# Tuning a minibinder against a Kribbella ArsR family regulator

The target is an ArsR family transcriptional regulator from Kribbella.

Target sequence: MLLTIAEPGRALSTEPIGEREAAVAAASFRALGDPVRLRLLSMIASCGTDSLCVCELASGFSVTGPTISHHLKVLRQGGLIHSDRHGNRINYRADLIALNRLGALLTMCDNRHDGAPS

Starting binder: SGFRQMLLAMIRGFIREFRRKGDRDAALVVRALRRAYRRAQRAPSDDAAFRIWDDVLDEVVAYYEARQ

Here is the predicted structure of the unmutated complex.
């Protein structure tokens, strides 16, 4: 039985990151390492509804729908978005928990700061 | 069904895109996409077709990842 509360996110500077967590985070960062995918994620995450479809996402780019579908798969493999079939559409939504964990990794403070100002 | 037709249209779009690339790896992806098209066309349900589509996207992703 899991007896510890999983940390929702901590900075890289808090303690050395473990091997499994590093592998997961690196895959997520690789998924974001493309301007089209970053824009897609932003569109999905900033939508006023919980989901968007492929057609709506493609309308914001000068690339084809099949190309957009590939990028969305990469984002899904990176753990950053989810997809499901809803009627006659494939809908996407952002995984805000996963995204907040990535953000927390990069939200560092200076651990060498003594914290004793004066 | 409308969902099936949307998936088949997307697979056709990928086939056109990869045929234009012309390299050996792209030709392998085209073969996988054509196979997925036939399977999705004959799939017993829209959910089965969706799984076939999702699986073949792995070939597309692998193609681009090999070129990073």
């Amino acid at each position: 039985m899991l007896l510890t509360i999983a940390e929702p996110g901590r900075a890289l500077s808090t303690e050395p990151i473990g091997e499994r967590e590093a592998a997961v985070a690196a895959a997520s960062f690789r998924a974001l390492g493309d301007p089209v995918r970053l824009r897609l994620l932003s569109m999905i995450a900033s939508c006023g509804t919980d989901s968007l479809c492929v057609c709506e996402l493609a309308s914001g780019f000068s690339v084809t729908g099949p190309t957009i579908s590939h990028h969305l798969k990469v984002l899904r493999q990176g753990g950053l978005i989810h997809s499901d079939r809803h009627g006659n559409r494939i809908n996407y939504r952002a995984d805000l928990i996963a995204l907040n964990r990535l953000g927390a990794l990069l939200t560092m403070c200076d651990n060498r700061h003594d914290g004793a100002p004066s | 069904s409308g969902f099936r037709q949307m998936l088949l249209a997307m697979i056709r779009g990928f086939i056109r895109e990869f045929r234009r690339k012309g390299d050996r790896d792209a030709a392998l992806v085209v073969r996988a996409l054509r196979r997925a098209y036939r399977r999705a066309q004959r799939a017993p349900s829209d959910d089965a077709a969706f799984r076939i589509w999702d699986d073949v996207l792995d070939e597309v992703v692998a193609y681009y990842e090999a070129r990073q």

Every structure and every change in binding that follows is a model's prediction, and none of it has been measured in the lab.

## 1. Asp54Lys

We begin with Asp54Lys, in the binder's third helix, and the mutant scores below the starting design. The replacement turns a negative charge into a positive one. The model cannot place either version on the target with any certainty, so we have no contacts to explain the drop. The starting design remains the incumbent, our best so far.

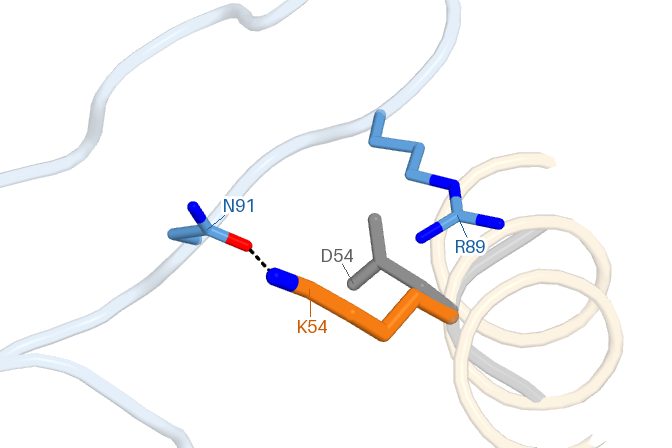
Asp54Lys near the target's Arg89 and Asn91, with the old binder laid onto the new pose; the old side chain is gray, the new one orange and the target's residues blue. Each close-up shows one of several predicted models, with close polar atoms joined by dashes; the text follows the consensus of the predictions, so the two can differ.

## 2. Tyr64Ala

Tyr64Ala leaves predicted binding about where it was. We have cut a large aromatic side chain near the end of the third helix down to a methyl group. With the binder's placement uncertain before and after, that tells us little about the position, and the tyrosine stays.

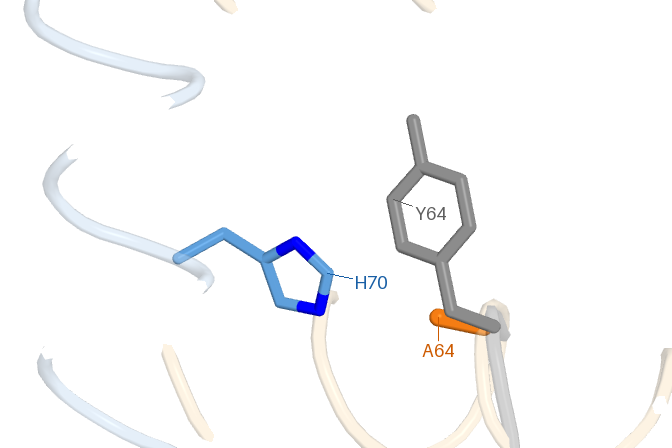
Tyr64Ala, shown with the target's His70.

## 3. Trp53Glu

With Trp53Glu, the binder is less likely to bind, by the model. Neither version docks reliably, so we have only chemistry to go on. Exchanging a broad ring in the third helix for an acid may remove surface that the fold or an interface could use. We keep the incumbent.

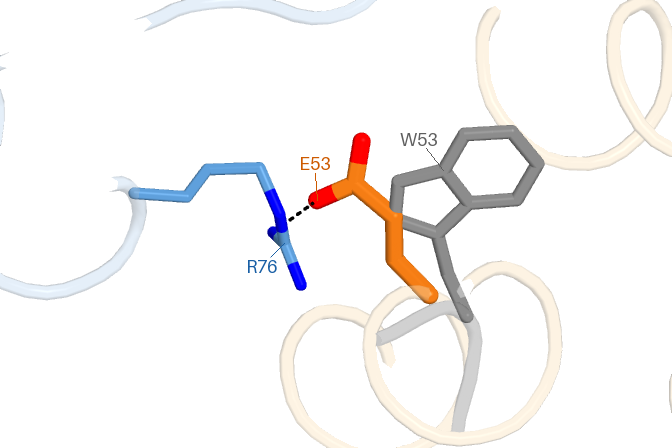
Trp53Glu beside the target's Arg76, with the old binder laid onto the new pose.

## 4. Asp46Ile

Asp46Ile is predicted to diminish binding. Here, at the start of the third helix, a branched hydrocarbon takes the place of an acid. Aspartate often suits a helix's first turn, and it can pair with a positive charge, but without a trustworthy complex we cannot say whether either matters. Asp46 stays.

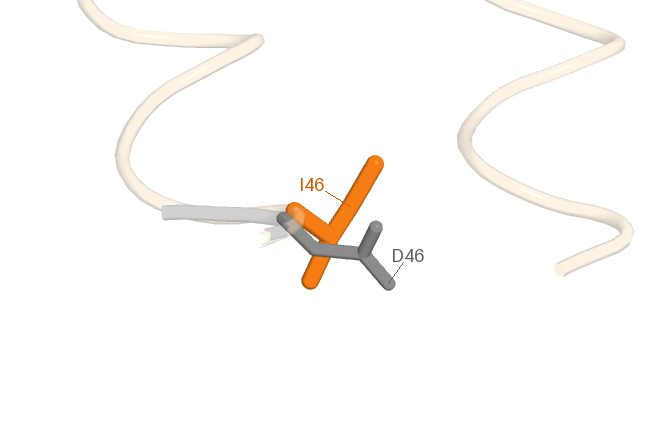
Asp46Ile, with the old binder laid onto the new pose and no target residue close enough to draw.

## 5. Asp47Asn

Next door, Asp47Asn scores level with the incumbent. Asparagine keeps the size and polarity of aspartate while dropping its charge. The model still finds no convincing way to seat the binder, and we do not take up the replacement.

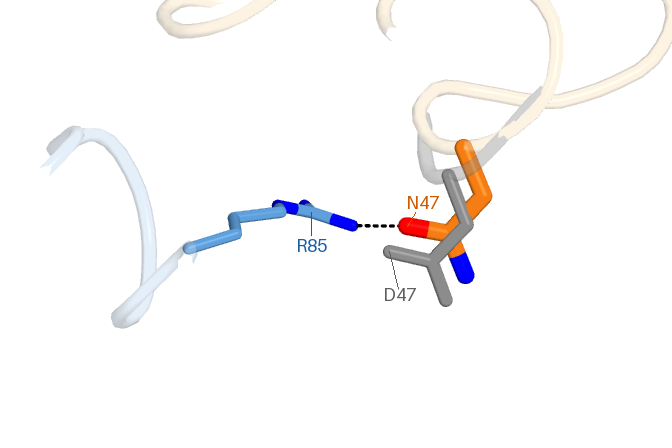
Asp47Asn, shown with the target's Arg85.

## 6. Val61Ile

Val61Ile is predicted to boost binding. With valine, the binder's placement was unresolved. With isoleucine we have a defined complex, in which this third-helix residue rests against a helical stretch of the target at His70, Lys73 and Val74.

Think about what those residues offer: a ring, the hydrocarbon stem of a lysine and a small nonpolar side chain. Isoleucine is just one carbon larger than valine, and that extra reach plausibly lets it fill the patch. This mutant becomes the incumbent.

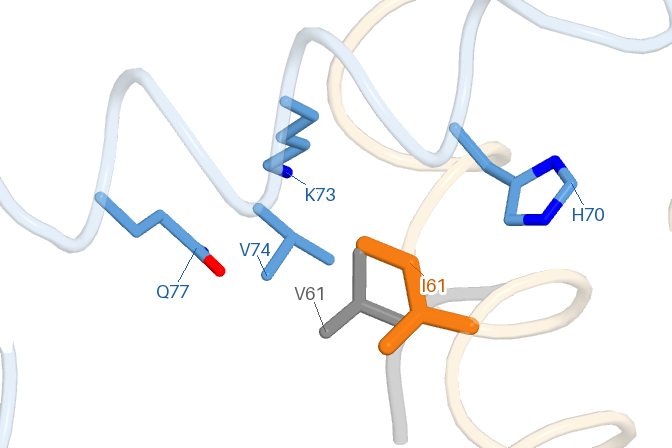
Val61Ile among the target's His70, Lys73, Val74 and Gln77.

## 7. Trp53Tyr

Back at position 53, Trp53Tyr scores above the incumbent. The tryptophan lay against the target's Ser69, and the tyrosine forms a hydrogen bond to it. Elsewhere, the salt bridge with the target's Arg85 passes from the binder's Asp47 to Asp46, and the binder's Leu57 loses touch with the target's His70.

A ring tipped with a hydroxyl seems well matched to a serine. Polarity alone is probably not enough, since glutamate here lowered the score, although on an earlier design. The other shifts may contribute too. We carry Tyr53 forward alongside Ile61.

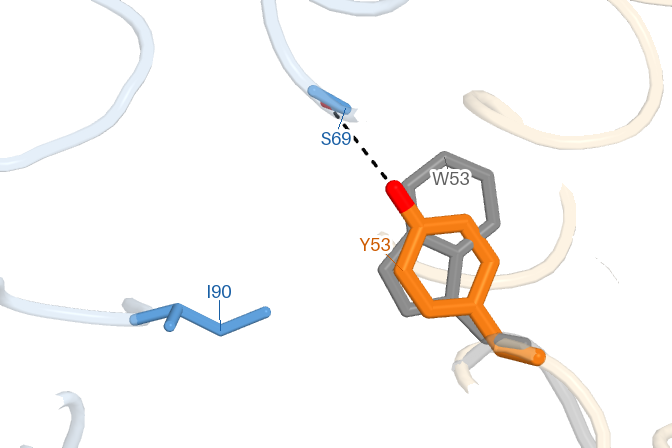
Trp53Tyr, shown with the target's Ser69 and Ile90.

## 8. Phe3Glu

Moving to the first helix, Phe3Glu scores far below the incumbent. The phenylalanine nestles against the target's Arg85, Asn88 and Ile90, where strands meet a loop, and it also makes a backbone hydrogen bond to Asn88. With glutamate, the model no longer settles on a complex.

You might expect an acid to be welcome near an arginine. But what this site appears to need is a broad nonpolar surface, which glutamate cannot supply. Phe3 stays.

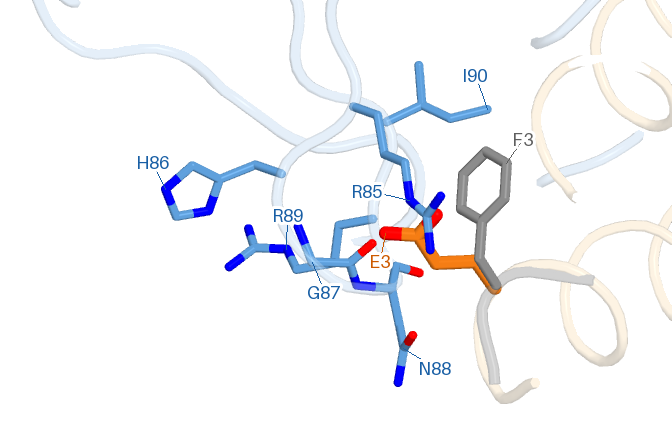
Phe3Glu laid onto the earlier design's pose, with the target's Arg85, His86, Gly87, Asn88, Arg89 and Ile90.

## 9. Gly2Asn

Gly2Asn makes no real difference to predicted binding. At the tip of the first helix, the glycine only grazes the target's loop residue Asn88, while the asparagine makes fuller contact with it. Perhaps a contact so near the end of the chain is too mobile to add much. We stay with glycine.

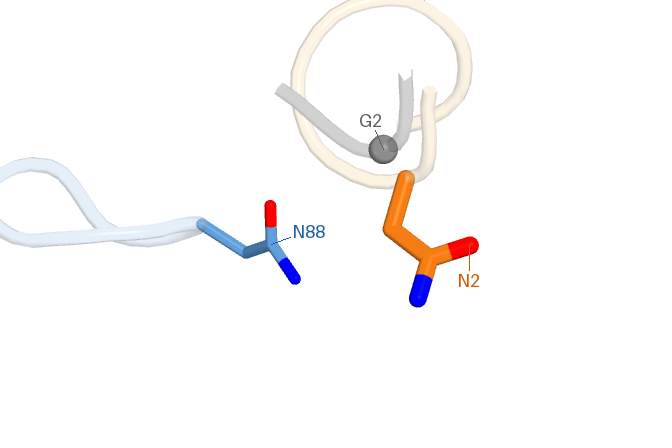
Gly2Asn next to the target's Asn88.

## 10. Asp58Lys

The Asp58Lys mutant is much less likely to bind, by the model. In the incumbent, this third-helix aspartate forms a salt bridge with the target's Lys73. After the replacement, the binder's position becomes uncertain. The natural reading is that we have traded an attraction for a repulsion, putting one lysine opposite another. We keep the acid.

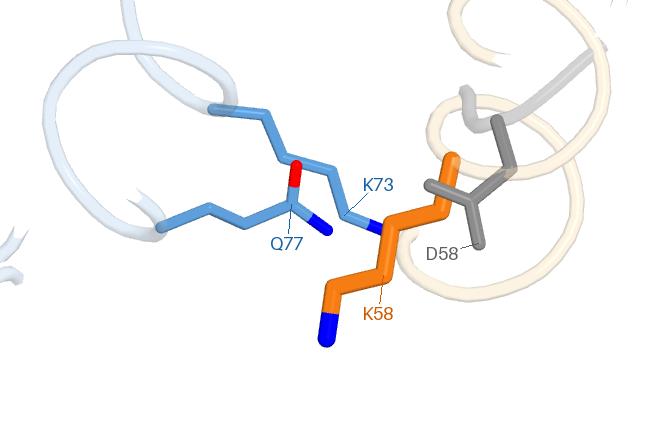
Asp58Lys laid onto the earlier design's pose, with the target's Lys73 and Gln77.

## 11. Asp55Leu

For Asp55Leu, the model predicts sharply diminished binding. This third-helix aspartate makes only glancing contact with the target's Lys73, yet with leucine there is no dependable complex.

So light a contact does not explain so large a loss. The acid might add to the negative charge facing that lysine, or help the binder hold its shape, but both are guesses. Asp55 stays.

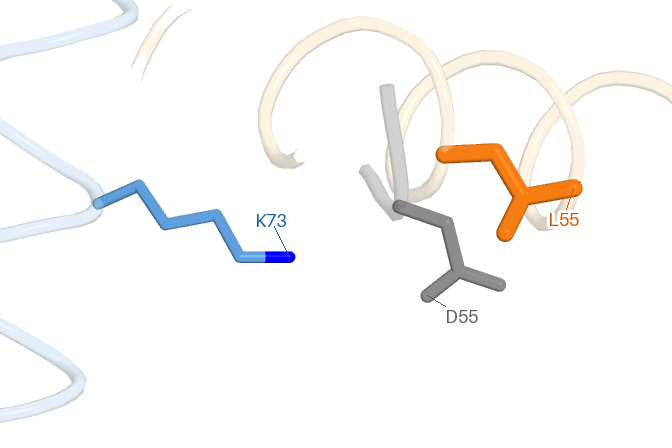
Asp55Leu, shown with the target's Lys73.

## 12. Phe50Gly

Phe50Gly scores about the same as the incumbent. The phenylalanine, on the third helix, leans on the target's strand residue Ile90, and glycine has no lasting contact with the target. Meanwhile the binder's Asp47 regains its salt bridge with the target's Arg85, and the binder's Leu57 again meets the target's His70.

Those gains may offset the missing ring, or the ring may contribute little to begin with. The incumbent stands.

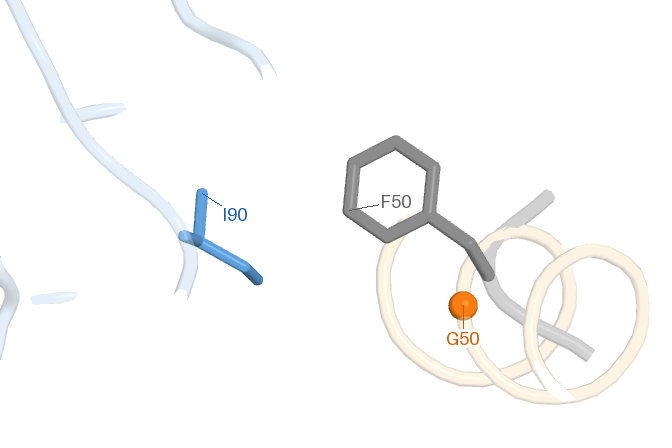
Phe50Gly, shown with the target's Ile90.

## 13. Glu17Lys

Glu17Lys lowers the predicted chance of binding. Old and new side chains alike, on the first helix, just brush the target's Thr67. The mutant even adds contacts, with the binder's Phe3 reaching the target's Arg89 and the binder's Asp47 pairing with the target's Arg85.

The contacts, then, do not account for the result. Added positive charge could be unwelcome against a site rich in lysine and arginine, though that is only an inference. We keep Glu17.

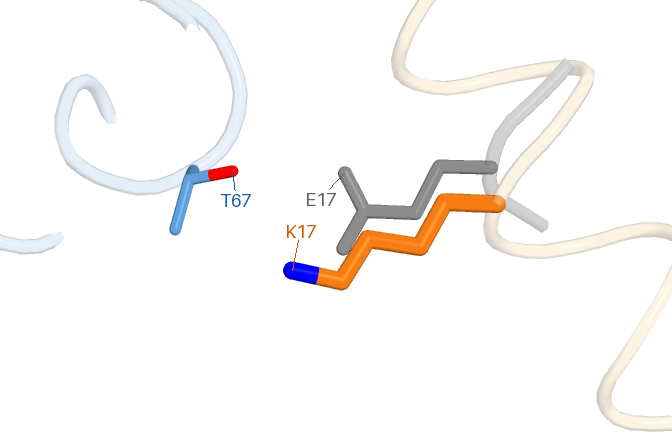
Glu17Lys near the target's Thr67.

## 14. Phe14Met

Phe14Met is predicted to boost binding greatly. The phenylalanine, in the first helix, presses against the target's Pro66 and Ser69, whereas methionine keeps only Pro66. The binder's Phe3 also extends its contact to the target's Arg89.

Why would touching less be better? A slender, flexible side chain may fit against the proline where a rigid ring crowds the target's helix. The new Phe3 contact is unlikely to be the whole story, because Glu17Lys gained it too and scored lower. Met14 joins Tyr53 and Ile61 in the new incumbent.

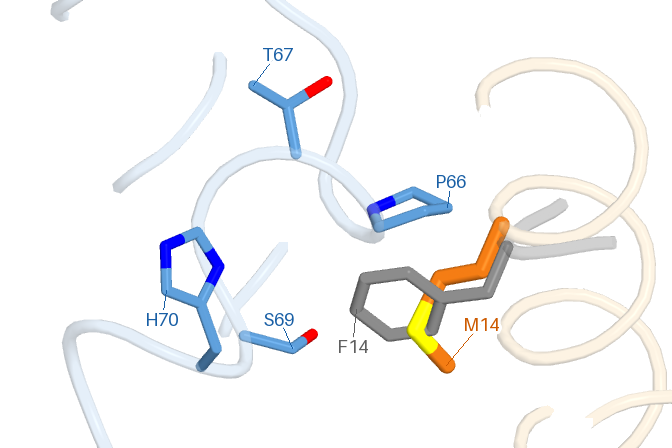
Phe14Met facing the target's Pro66, Thr67, Ser69 and His70.

## 15. Met6Tyr

With Met6Tyr, predicted binding holds steady. The methionine, on the first helix, lies along the target's strand at Arg89 and Ile90. Tyrosine keeps both partners and reaches Asn88 as well. Either large side chain seems able to cover this surface, and, as at position 2, more contact with Asn88 brings no evident benefit. Met6 stays.

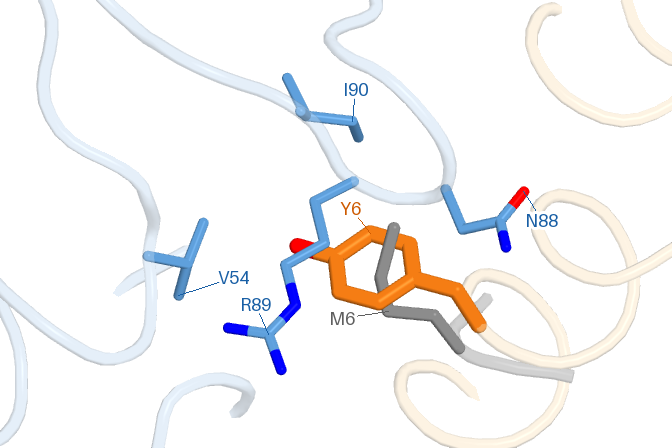
Met6Tyr, shown with the target's Val54, Asn88, Arg89 and Ile90.

## 16. Asp54Ser

Asp54Ser falls far below the incumbent in the model's scoring. This time we can see what the aspartate does. It forms salt bridges with the target's Lys73 and Arg76, sits snugly against Lys73, and shares a backbone hydrogen bond with that lysine. With serine, the model loses its certainty about the complex.

Serine is small and polar but cannot supply the charge. Lysine at this position also scored lower, back on the starting design, and both results fit a need for an acid. We keep Asp54.

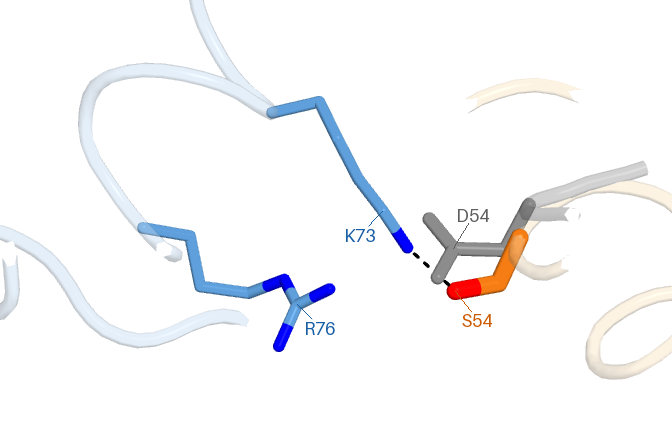
Asp54Ser, shown with the target's Lys73 and Arg76.

## 17. Phe50Leu

The model sees Phe50Leu as about as likely to bind as the incumbent. Where the ring sits firmly on the target's Ile90, leucine only skims it. Taken with the glycine mutant, this suggests that the contact between position 50 and Ile90 is dispensable. The phenylalanine remains.

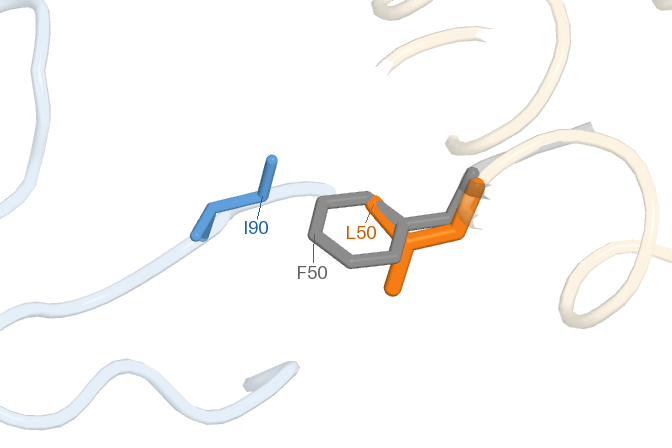
Phe50Leu next to the target's Ile90.

## 18. Leu28Arg

Leu28Arg leaves the score essentially unchanged. The position is in the binder's second helix, and neither side chain keeps up any contact with the target. That is presumably why a switch from nonpolar to positive is tolerated here. We do not adopt it.

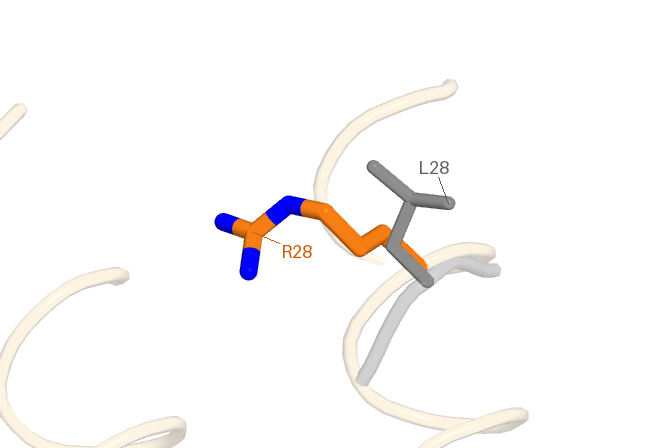
Leu28Arg, with no target residue close enough to draw.

## What this target wants from a binder

The best design overall is Phe14Met/Trp53Tyr/Val61Ile. It scores far above the start, and the model is confident of its interface.

Final binder: SGFRQMLLAMIRGMIREFRRKGDRDAALVVRALRRAYRRAQRAPSDDAAFRIYDDVLDEVIAYYEARQ

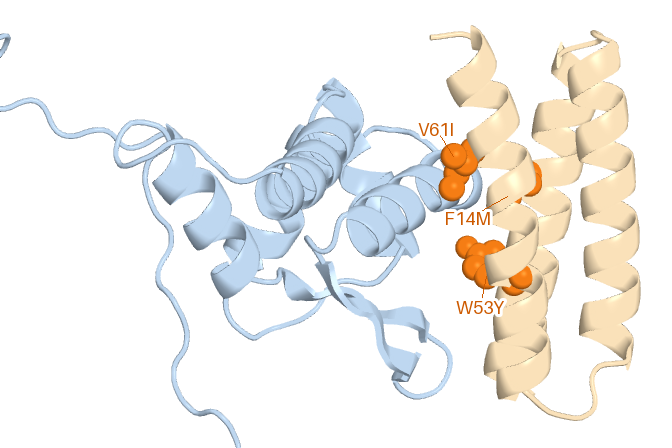
The whole final complex, with the target in pale blue, the binder in pale orange and the side chains that differ from the start as orange spheres.

The predictions favor a binder that engages the target through its first and third helices. On the first, they favor the ring of Phe3 against the target's Arg85, Asn88, Arg89 and Ile90, and a flexible methionine at 14 against the target's Pro66. Position 6 accepts methionine or tyrosine. The binder's Met10 covers the target's Val54, Gly65 and Pro66, but was never varied.

On the third helix, they favor tyrosine at 53 to hydrogen bond with the target's Ser69, and isoleucine at 61 to fill the patch at the target's His70, Lys73 and Val74. The binder's Leu57, Val60 and Tyr64 line the same stretch, though their importance in this complex is untested.

They also favor negative charge opposite the target's basic residues: the binder's Asp54 with Lys73 and Arg76, Asp58 with Lys73 and, on thinner evidence, Asp46 with Arg85. The binder's Asp55 and Glu17 are worth keeping too, although their contacts do not show why.

What should we avoid? By these predictions, we should not remove or reverse those charges, put an acid in place of the rings at 3 or 53, or restore the bulky ring at 14. Positions 2, 28 and 50 tolerate the replacements tried, and so look like the places with the most freedom.